Scientist: The target is bacterial S-adenosylmethionine decarboxylase proenzyme.

Its sequence is: MRALGRHLLCEYHGCDRELLNRPEAIRTHLLAAVTKAGATPVQDMVHAFSPHGVTGVVVIEESHFSIHTWPEYGYAAVDLFTCGETVDPWIAFEHLSRELRAASHSVIEMRRGLLPAPDGKLPHKPVV

The starting minibinder is: SVYKKRREEVKKVLEKALEVYEKLLKKGKITQFQFDMVKSALDFEYQTFAAILYYFEALDKAN

Predicted structure:
């Protein structure tokens, strides 16, 4: 294991504004992104704000995907956090870009716990 | 304010997500290390979300 966690910080601009304000549509697209990325949802949550805006979260055993929308700006902020190698958050990133109809996007990947071995053993032990 | 209320409500949503992970930990479905990683990621997510809202709030006050 080279990284213990991968966290994609995704910005989507020029999204479909009516879609960004539909809680059930956001739930559907976030769940689809999870399954396309190779994960199985444990639980999902969606909350609609007054007068507009949606927050959605999908819990996965070792990960989560979340979205926060601002329909008034056509903007969504998405967090794709994974812990493990079987889930590919970049697939989810591209799926959401398409489904939200984003005109543009930016993404940063942060990797945490860049250790040689998850069991505490280092691959480059000094030879004395 | 609208911004403060939204920050508080998002925090509650993320706390509900954390409660699901607490149950998974108790059931042995995830390790303590995996739980700590997810908790840290949720805290970081809240901070970045809050920063976006502070930015929008500042823009509104400048107008």

All structures and binding effects here are computed predictions, with no experimental measurements behind them.

What's F33->E in the binder likely to do to binding?

Colleague: Likely enhance it. F33 rests against target L4, whereas the glutamate has no lasting partner, and a hydrogen bond from binder Y21 shifts from the backbone of target I60 to that of H64. A charged group may suit this position by facing water, but the contacts don't explain the gain. This mutant becomes the running best.

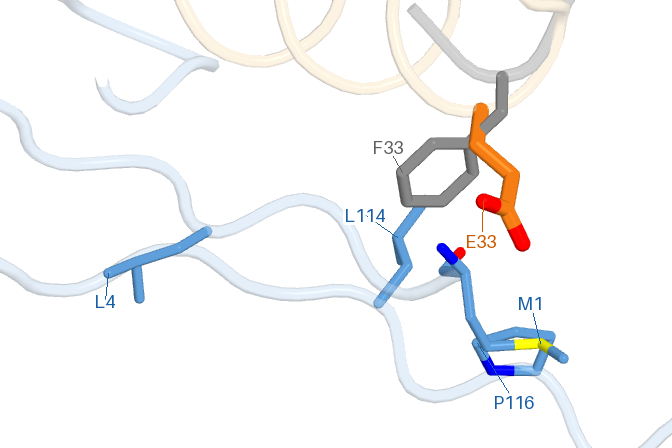
F33->E near target L4, L114 and P116, with the old side chain gray, the new one orange and target residues blue. The close-ups each come from a single predicted structure, whose polar contacts are dashed; the discussion ignores those that don't recur across predictions.

Scientist: After E9->N, V20->W and L24->A, how well does this binder bind?

Colleague: Probably far less well than before. The tryptophan keeps target V59 but trades Q43 for V42 and E61, while alanine loses the contact L24 makes with target E61. N9 keeps the same neighbors as E9. A bulky ring may be a poor substitute for two fitted aliphatic side chains, though no mutation can be blamed alone.

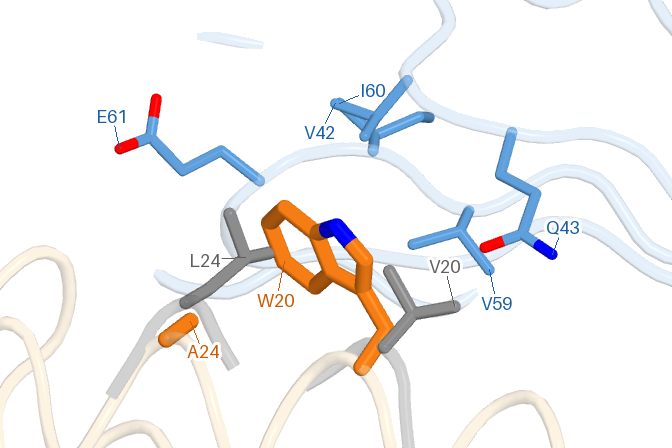
V20->W and L24->A beside target V42, Q43, V59 and E61.

Scientist: Compared with the running best, does the version with R6->Q, Y21->F and I52->T have improved binding?

Colleague: No, predicted binding is on a par, so these aren't kept. Q6 stays against target F49 but loses W70 and the hydrogen bond to the T69 backbone. Lacking a hydroxyl, F21 gives up its bonds to the target backbone yet still lies against V59, S63 and H64, so the ring may be what matters. T52 still meets target W70.

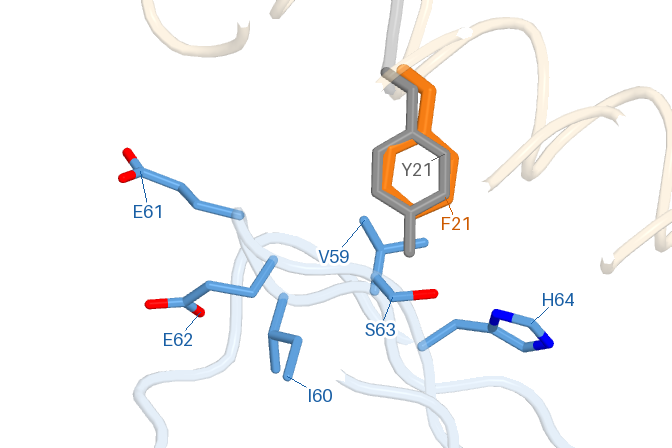
Y21->F among target V59, I60, S63 and H64.

Scientist: What are V10->T, V38->H and E45->D likely to do to binding?

Colleague: Likely strengthen it. Where V38 touches target F81, histidine also reaches E62, S63 and C83, and hydrogen-bonds to H64 and the E61 backbone. The shorter acid at 45 bonds to target S66 and H68 instead of H64 and S66, and T10 only grazes target F49. Fuller occupation of the space around position 38 is a plausible contributor, but isn't isolated. All three carry forward.

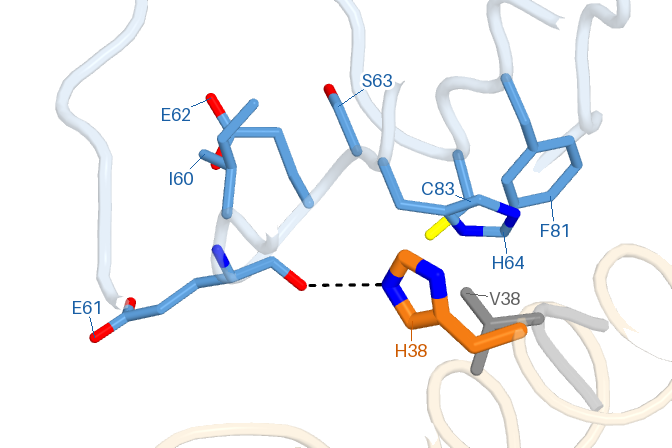
V38->H with target E61, E62, S63, H64, F81 and C83.

Scientist: After F49->A in the binder, how well does it bind?

Colleague: Probably about as well as before. The phenylalanine touches target H68 and W70, and alanine keeps only H68, which suggests the ring is dispensable. The running best is unchanged.

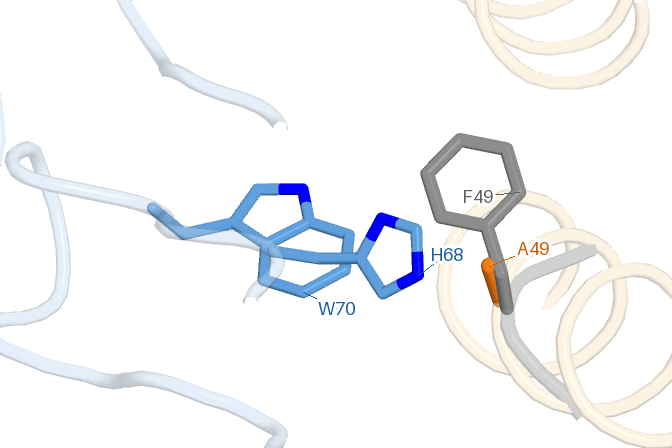
Binder F49->A next to target H68 and W70.

Scientist: Against the running best, does the mutant with A41->E, D45->K and F49->T bind better?

Colleague: No, predicted binding declines. E41 adds a salt bridge to target R112 and a hydrogen bond to H7, but K45 loses the aspartate's bonds to target S66 and H68, and T49 loses target W70. Lysine looks attractive beside target D79, yet those hydrogen bonds may be worth more than relief from a like charge.

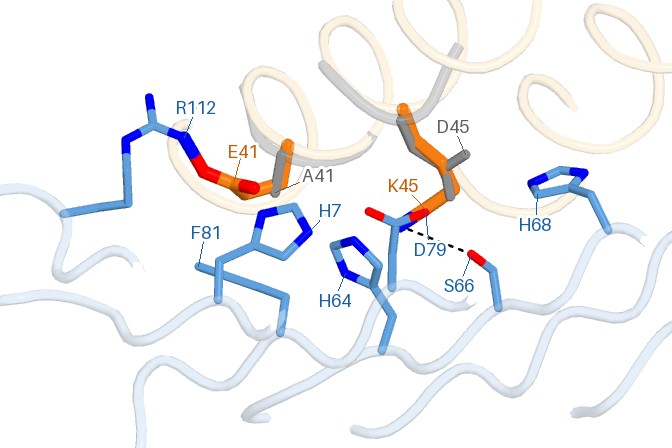
A41->E and D45->K with target H7, S66, H68, D79 and R112.

Scientist: What are T10->H, L24->N and I30->L likely to do to binding?

Colleague: Likely diminish it greatly. H10 settles against target H68, but N24 loses the leucine's contacts with target V42 and E61, and L30 only brushes E61. Binder R6 and Y21 also lose their bonds to the backbone of target T69 and I60, respectively. Crowding at 10 and lost packing at 24 could both contribute.

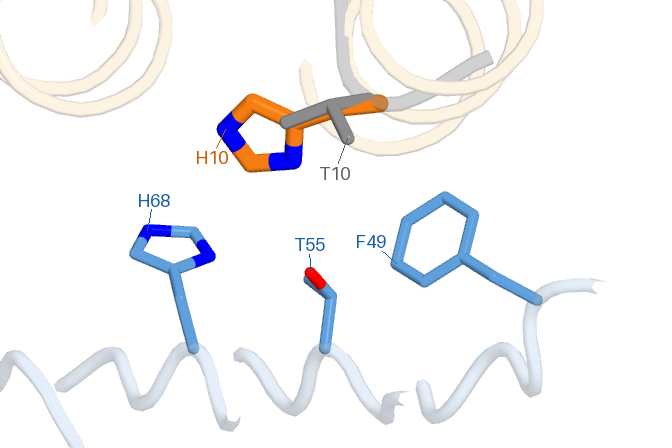
T10->H near target F49, T55 and H68.

Scientist: After V2->P, how well does this binder bind?

Colleague: Probably much as before. Valine only skims target S50, and proline has no steady partner. Proline is often tolerated at the start of a helix, which may apply here. It isn't carried forward.

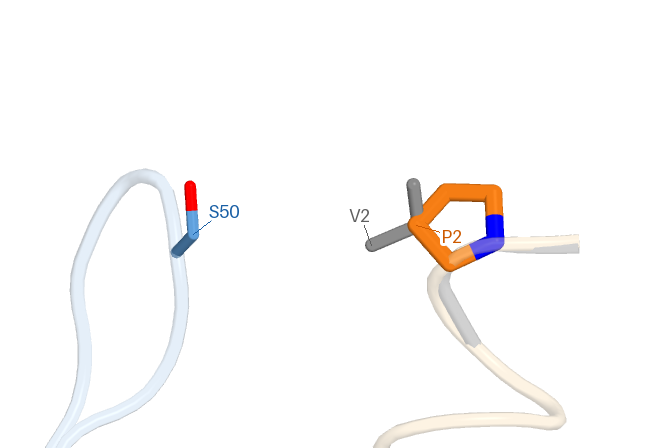
V2->P beside target S50.

Scientist: Does the version with T10->R, A17->L and F49->W improve on the running best?

Colleague: No, predicted binding falls sharply. In the running best, T10 lies lightly against target F49, T55 and H68, A17 meets target M45, and binder F49 meets target H68 and W70. The mutant can't be placed reliably on the target, so its contacts are unknown. All three side chains grow, making overcrowding a reasonable guess.

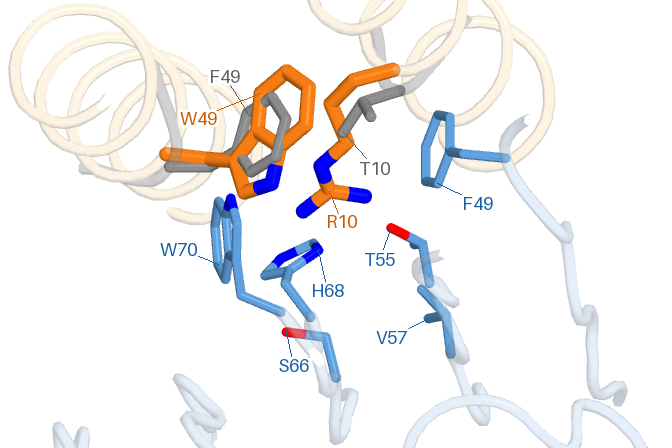
Binder T10->R and F49->W with target F49, T55, H68 and W70.

Scientist: What are R6->L, L14->F and L42->I likely to do to binding?

Colleague: Likely weaken it substantially. L6 retains target F49 but loses W70 and the bond to the T69 backbone. F14 presses against target V57, S66 and H68, where leucine only grazes V57, and I42 keeps target H64. The new ring might intrude on the polar patch that binder D45 uses, but its effect can't be separated from the others.

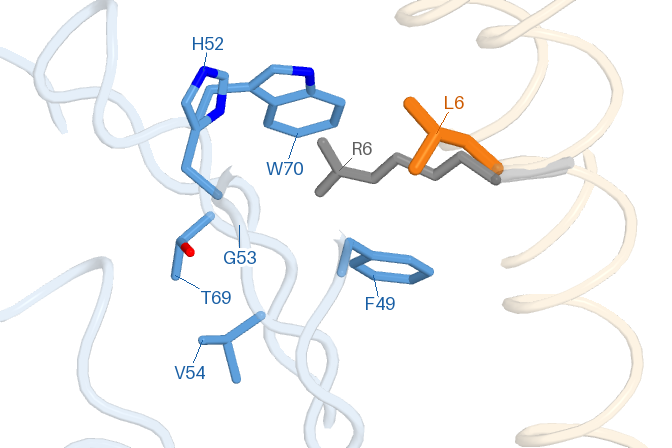
R6->L near target F49, T69 and W70.

Scientist: After E9->S, H38->I and F56->Y, how well does this binder bind?

Colleague: Probably about as well as before, so the running best stands. S9 loses a hydrogen bond to target H47, and Y56 keeps the same aromatic neighbors. I38 gives up the histidine's hydrogen bonds but still touches target E62, F81 and C83, while binder D45 gains a bond to target H64. The histidine's bonds therefore seem replaceable.

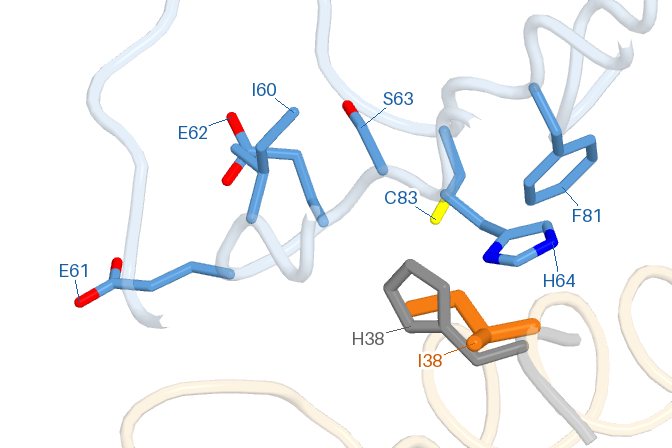
H38->I among target E61, E62, H64, F81 and C83.

Scientist: Compared with the running best, is binding improved by A17->I, E33->A and H38->L?

Colleague: No, it is predicted to decline. I17 reaches beyond target M45 to V57 and V59, while binder V20 loses its hold on V59. A33 has no steady partner, and L38 lacks the histidine's hydrogen bonds. Since the isoleucine mutant tolerates that lack, the cause may instead be leucine's shape, bulk at 17 or the lost charge at 33.

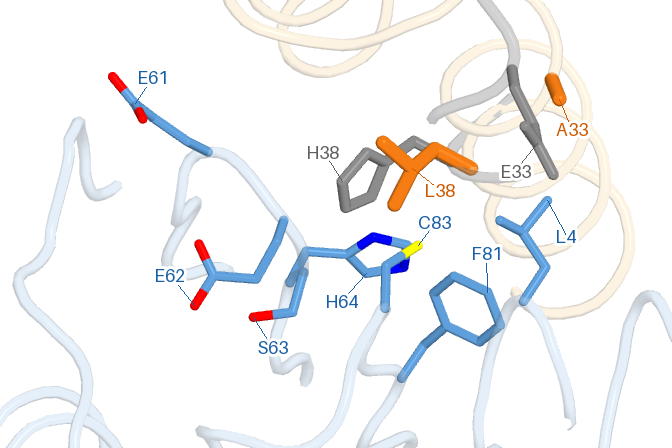
H38->L and E33->A with target L4, S63, F81 and C83.

Scientist: What are T10->N, L24->M and L42->N likely to do to binding?

Colleague: Likely diminish it. N10 gains hydrogen bonds to target T55 and H68, and M24 keeps target E61 but not V42. N42 scarcely reaches target H64, which also loses its contact with binder Y21 and its bond to binder H38. Looser packing around that target histidine may outweigh the new bonds.

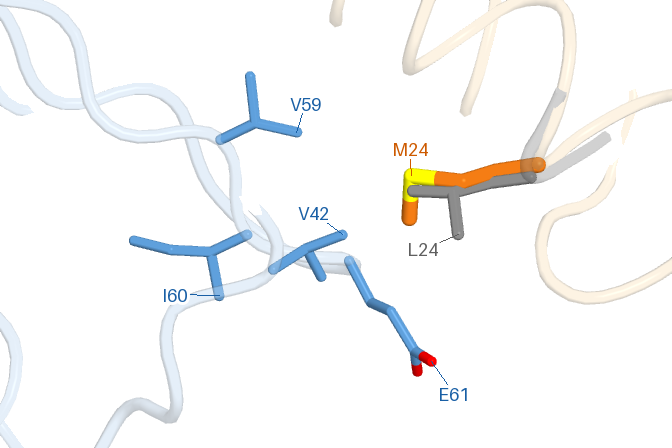
L24->M beside target V42, V59 and E61.

Scientist: After D45->E, I52->F and L53->K, how well does this binder bind?

Colleague: Probably about the same, and none is kept. E45 bonds to target H64 and S66 in place of S66 and H68, so either acid seems workable. F52 adds target A77 to W70 and Y75, while K53 loses the leucine's contact with target W70. These effects may be small or may cancel.

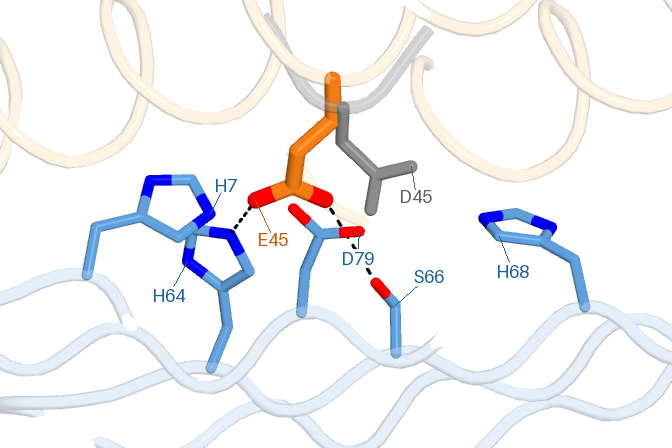
D45->E with target H7, H64, S66, H68 and D79.

Scientist: Does the R6->V version bind better than the running best?

Colleague: No, modelled binding declines. Arginine lies along target F49 and W70 and hydrogen-bonds to the T69 backbone, whereas valine keeps only F49. The glutamine mutant loses the same contacts without a net penalty, albeit with other mutations present, so valine's short, branched, nonpolar side chain may be part of the cost.

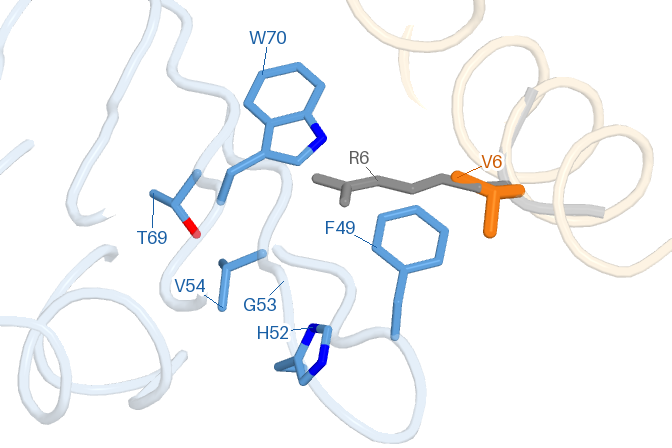
R6->V near target F49, T69 and W70.

Scientist: What are L42->V, D45->V and I52->V likely to do to binding?

Colleague: Likely reduce it a great deal. V42 hardly reaches target H64, and V52 keeps target W70 but loses Y75. V45 sits by target D79 with no way to bond to S66 or H68. Thinner packing and unsatisfied polar groups on the target could both be responsible.

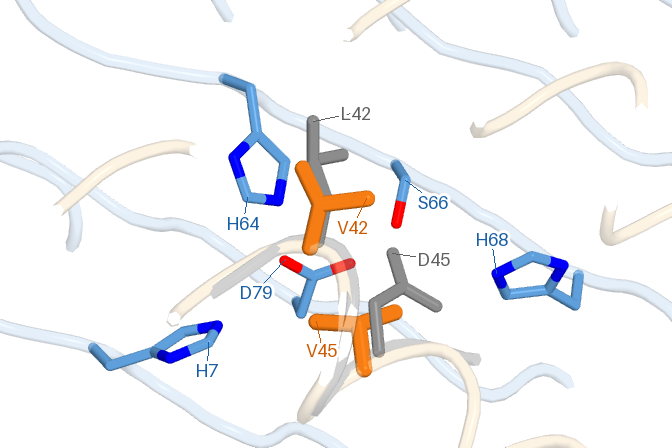
D45->V and L42->V with target H64, S66, H68 and D79.

Scientist: After F44->L, F49->A and L53->S, how well does this binder bind?

Colleague: Probably better than before, and this becomes the running best. L44 covers target H7, L9 and M110 as phenylalanine does. A49 keeps target H68 but leaves W70, which S53 only brushes. Target H64 now bonds to binder D45 rather than H38. Less bulk may let the second helix settle differently, though F49->A alone is neutral and the contacts don't single out a cause.

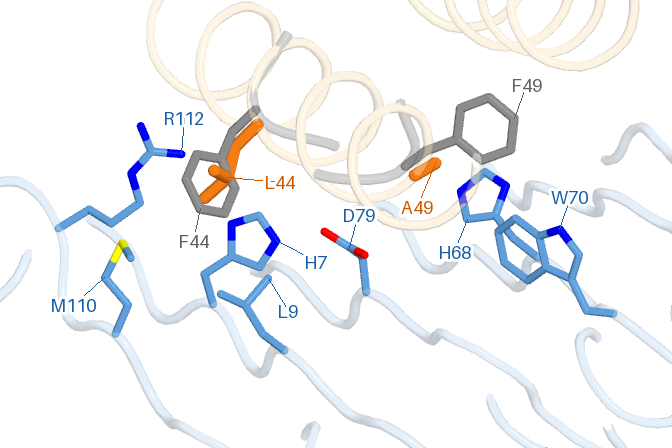
Binder F44->L and F49->A with target H7, L9, H68, W70 and M110.

Scientist: Compared with the running best, does the mutant with R6->W, L14->S and K16->L have improved binding?

Colleague: No, predicted binding drops steeply. W6 touches target F49, H68 and W70 but lacks arginine's bond to the T69 backbone. S14 loses light contacts with target V57 and H68, and position 16 still only skims target M45. Target H47 loses its bond to binder E9 and its contact with V13, suggesting that the first helix sits less well.

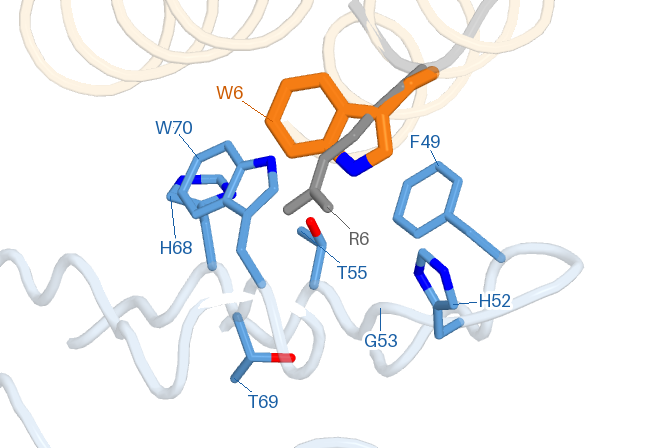
R6->W among target F49, H68, T69 and W70.

Scientist: Which design is best overall?

Colleague: The one carrying V10->T, F33->E, V38->H, F44->L, E45->D, F49->A and L53->S. It is predicted to bind far better than the start, with a confidently modelled interface.

Its sequence is: SVYKKRREETKKVLEKALEVYEKLLKKGKITQEQFDMHKSALDLDYQTAAAISYYFEALDKAN

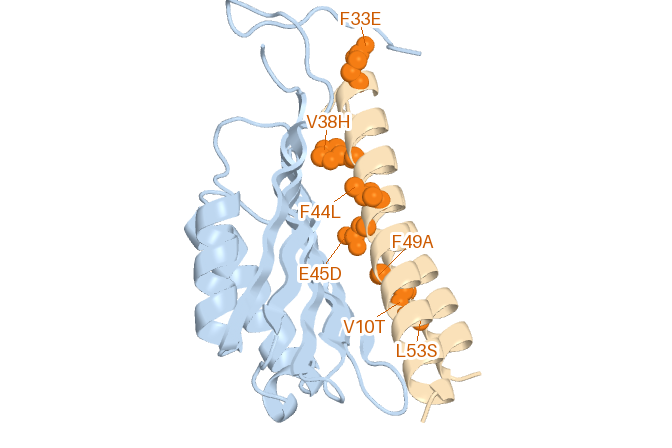
The whole final complex, with the target pale blue, the binder pale orange and side chains that differ from the start as orange spheres.

Scientist: What does this target want from a binder?

Colleague: On the binder's first helix, the predictions favor arginine at 6, spanning target F49 and W70 and bonding to the T69 backbone. They also favor an aromatic ring at 21 by target V59 and H64, with valine at 20 and leucine at 24 covering target V59 and E61.

On the second helix, they favor histidine or isoleucine at 38 near target E62, leucine at 42 against target H64, and an acid at 45 bonding to target S66 and the neighboring histidines, despite nearby D79. Leucine suffices at 44, while I52 and an aromatic ring at 56 meet target W70 and Y75. Positions 49 and 53 can be small, and 33 does better with glutamate than phenylalanine.

The predictions argue against hydrophobic replacements at 6, larger residues at 10 and 17, replacing the leucines at 14, 24 and 42, and removing the acid at 45. Most of that evidence comes from combined mutations, so each position's share remains an inference.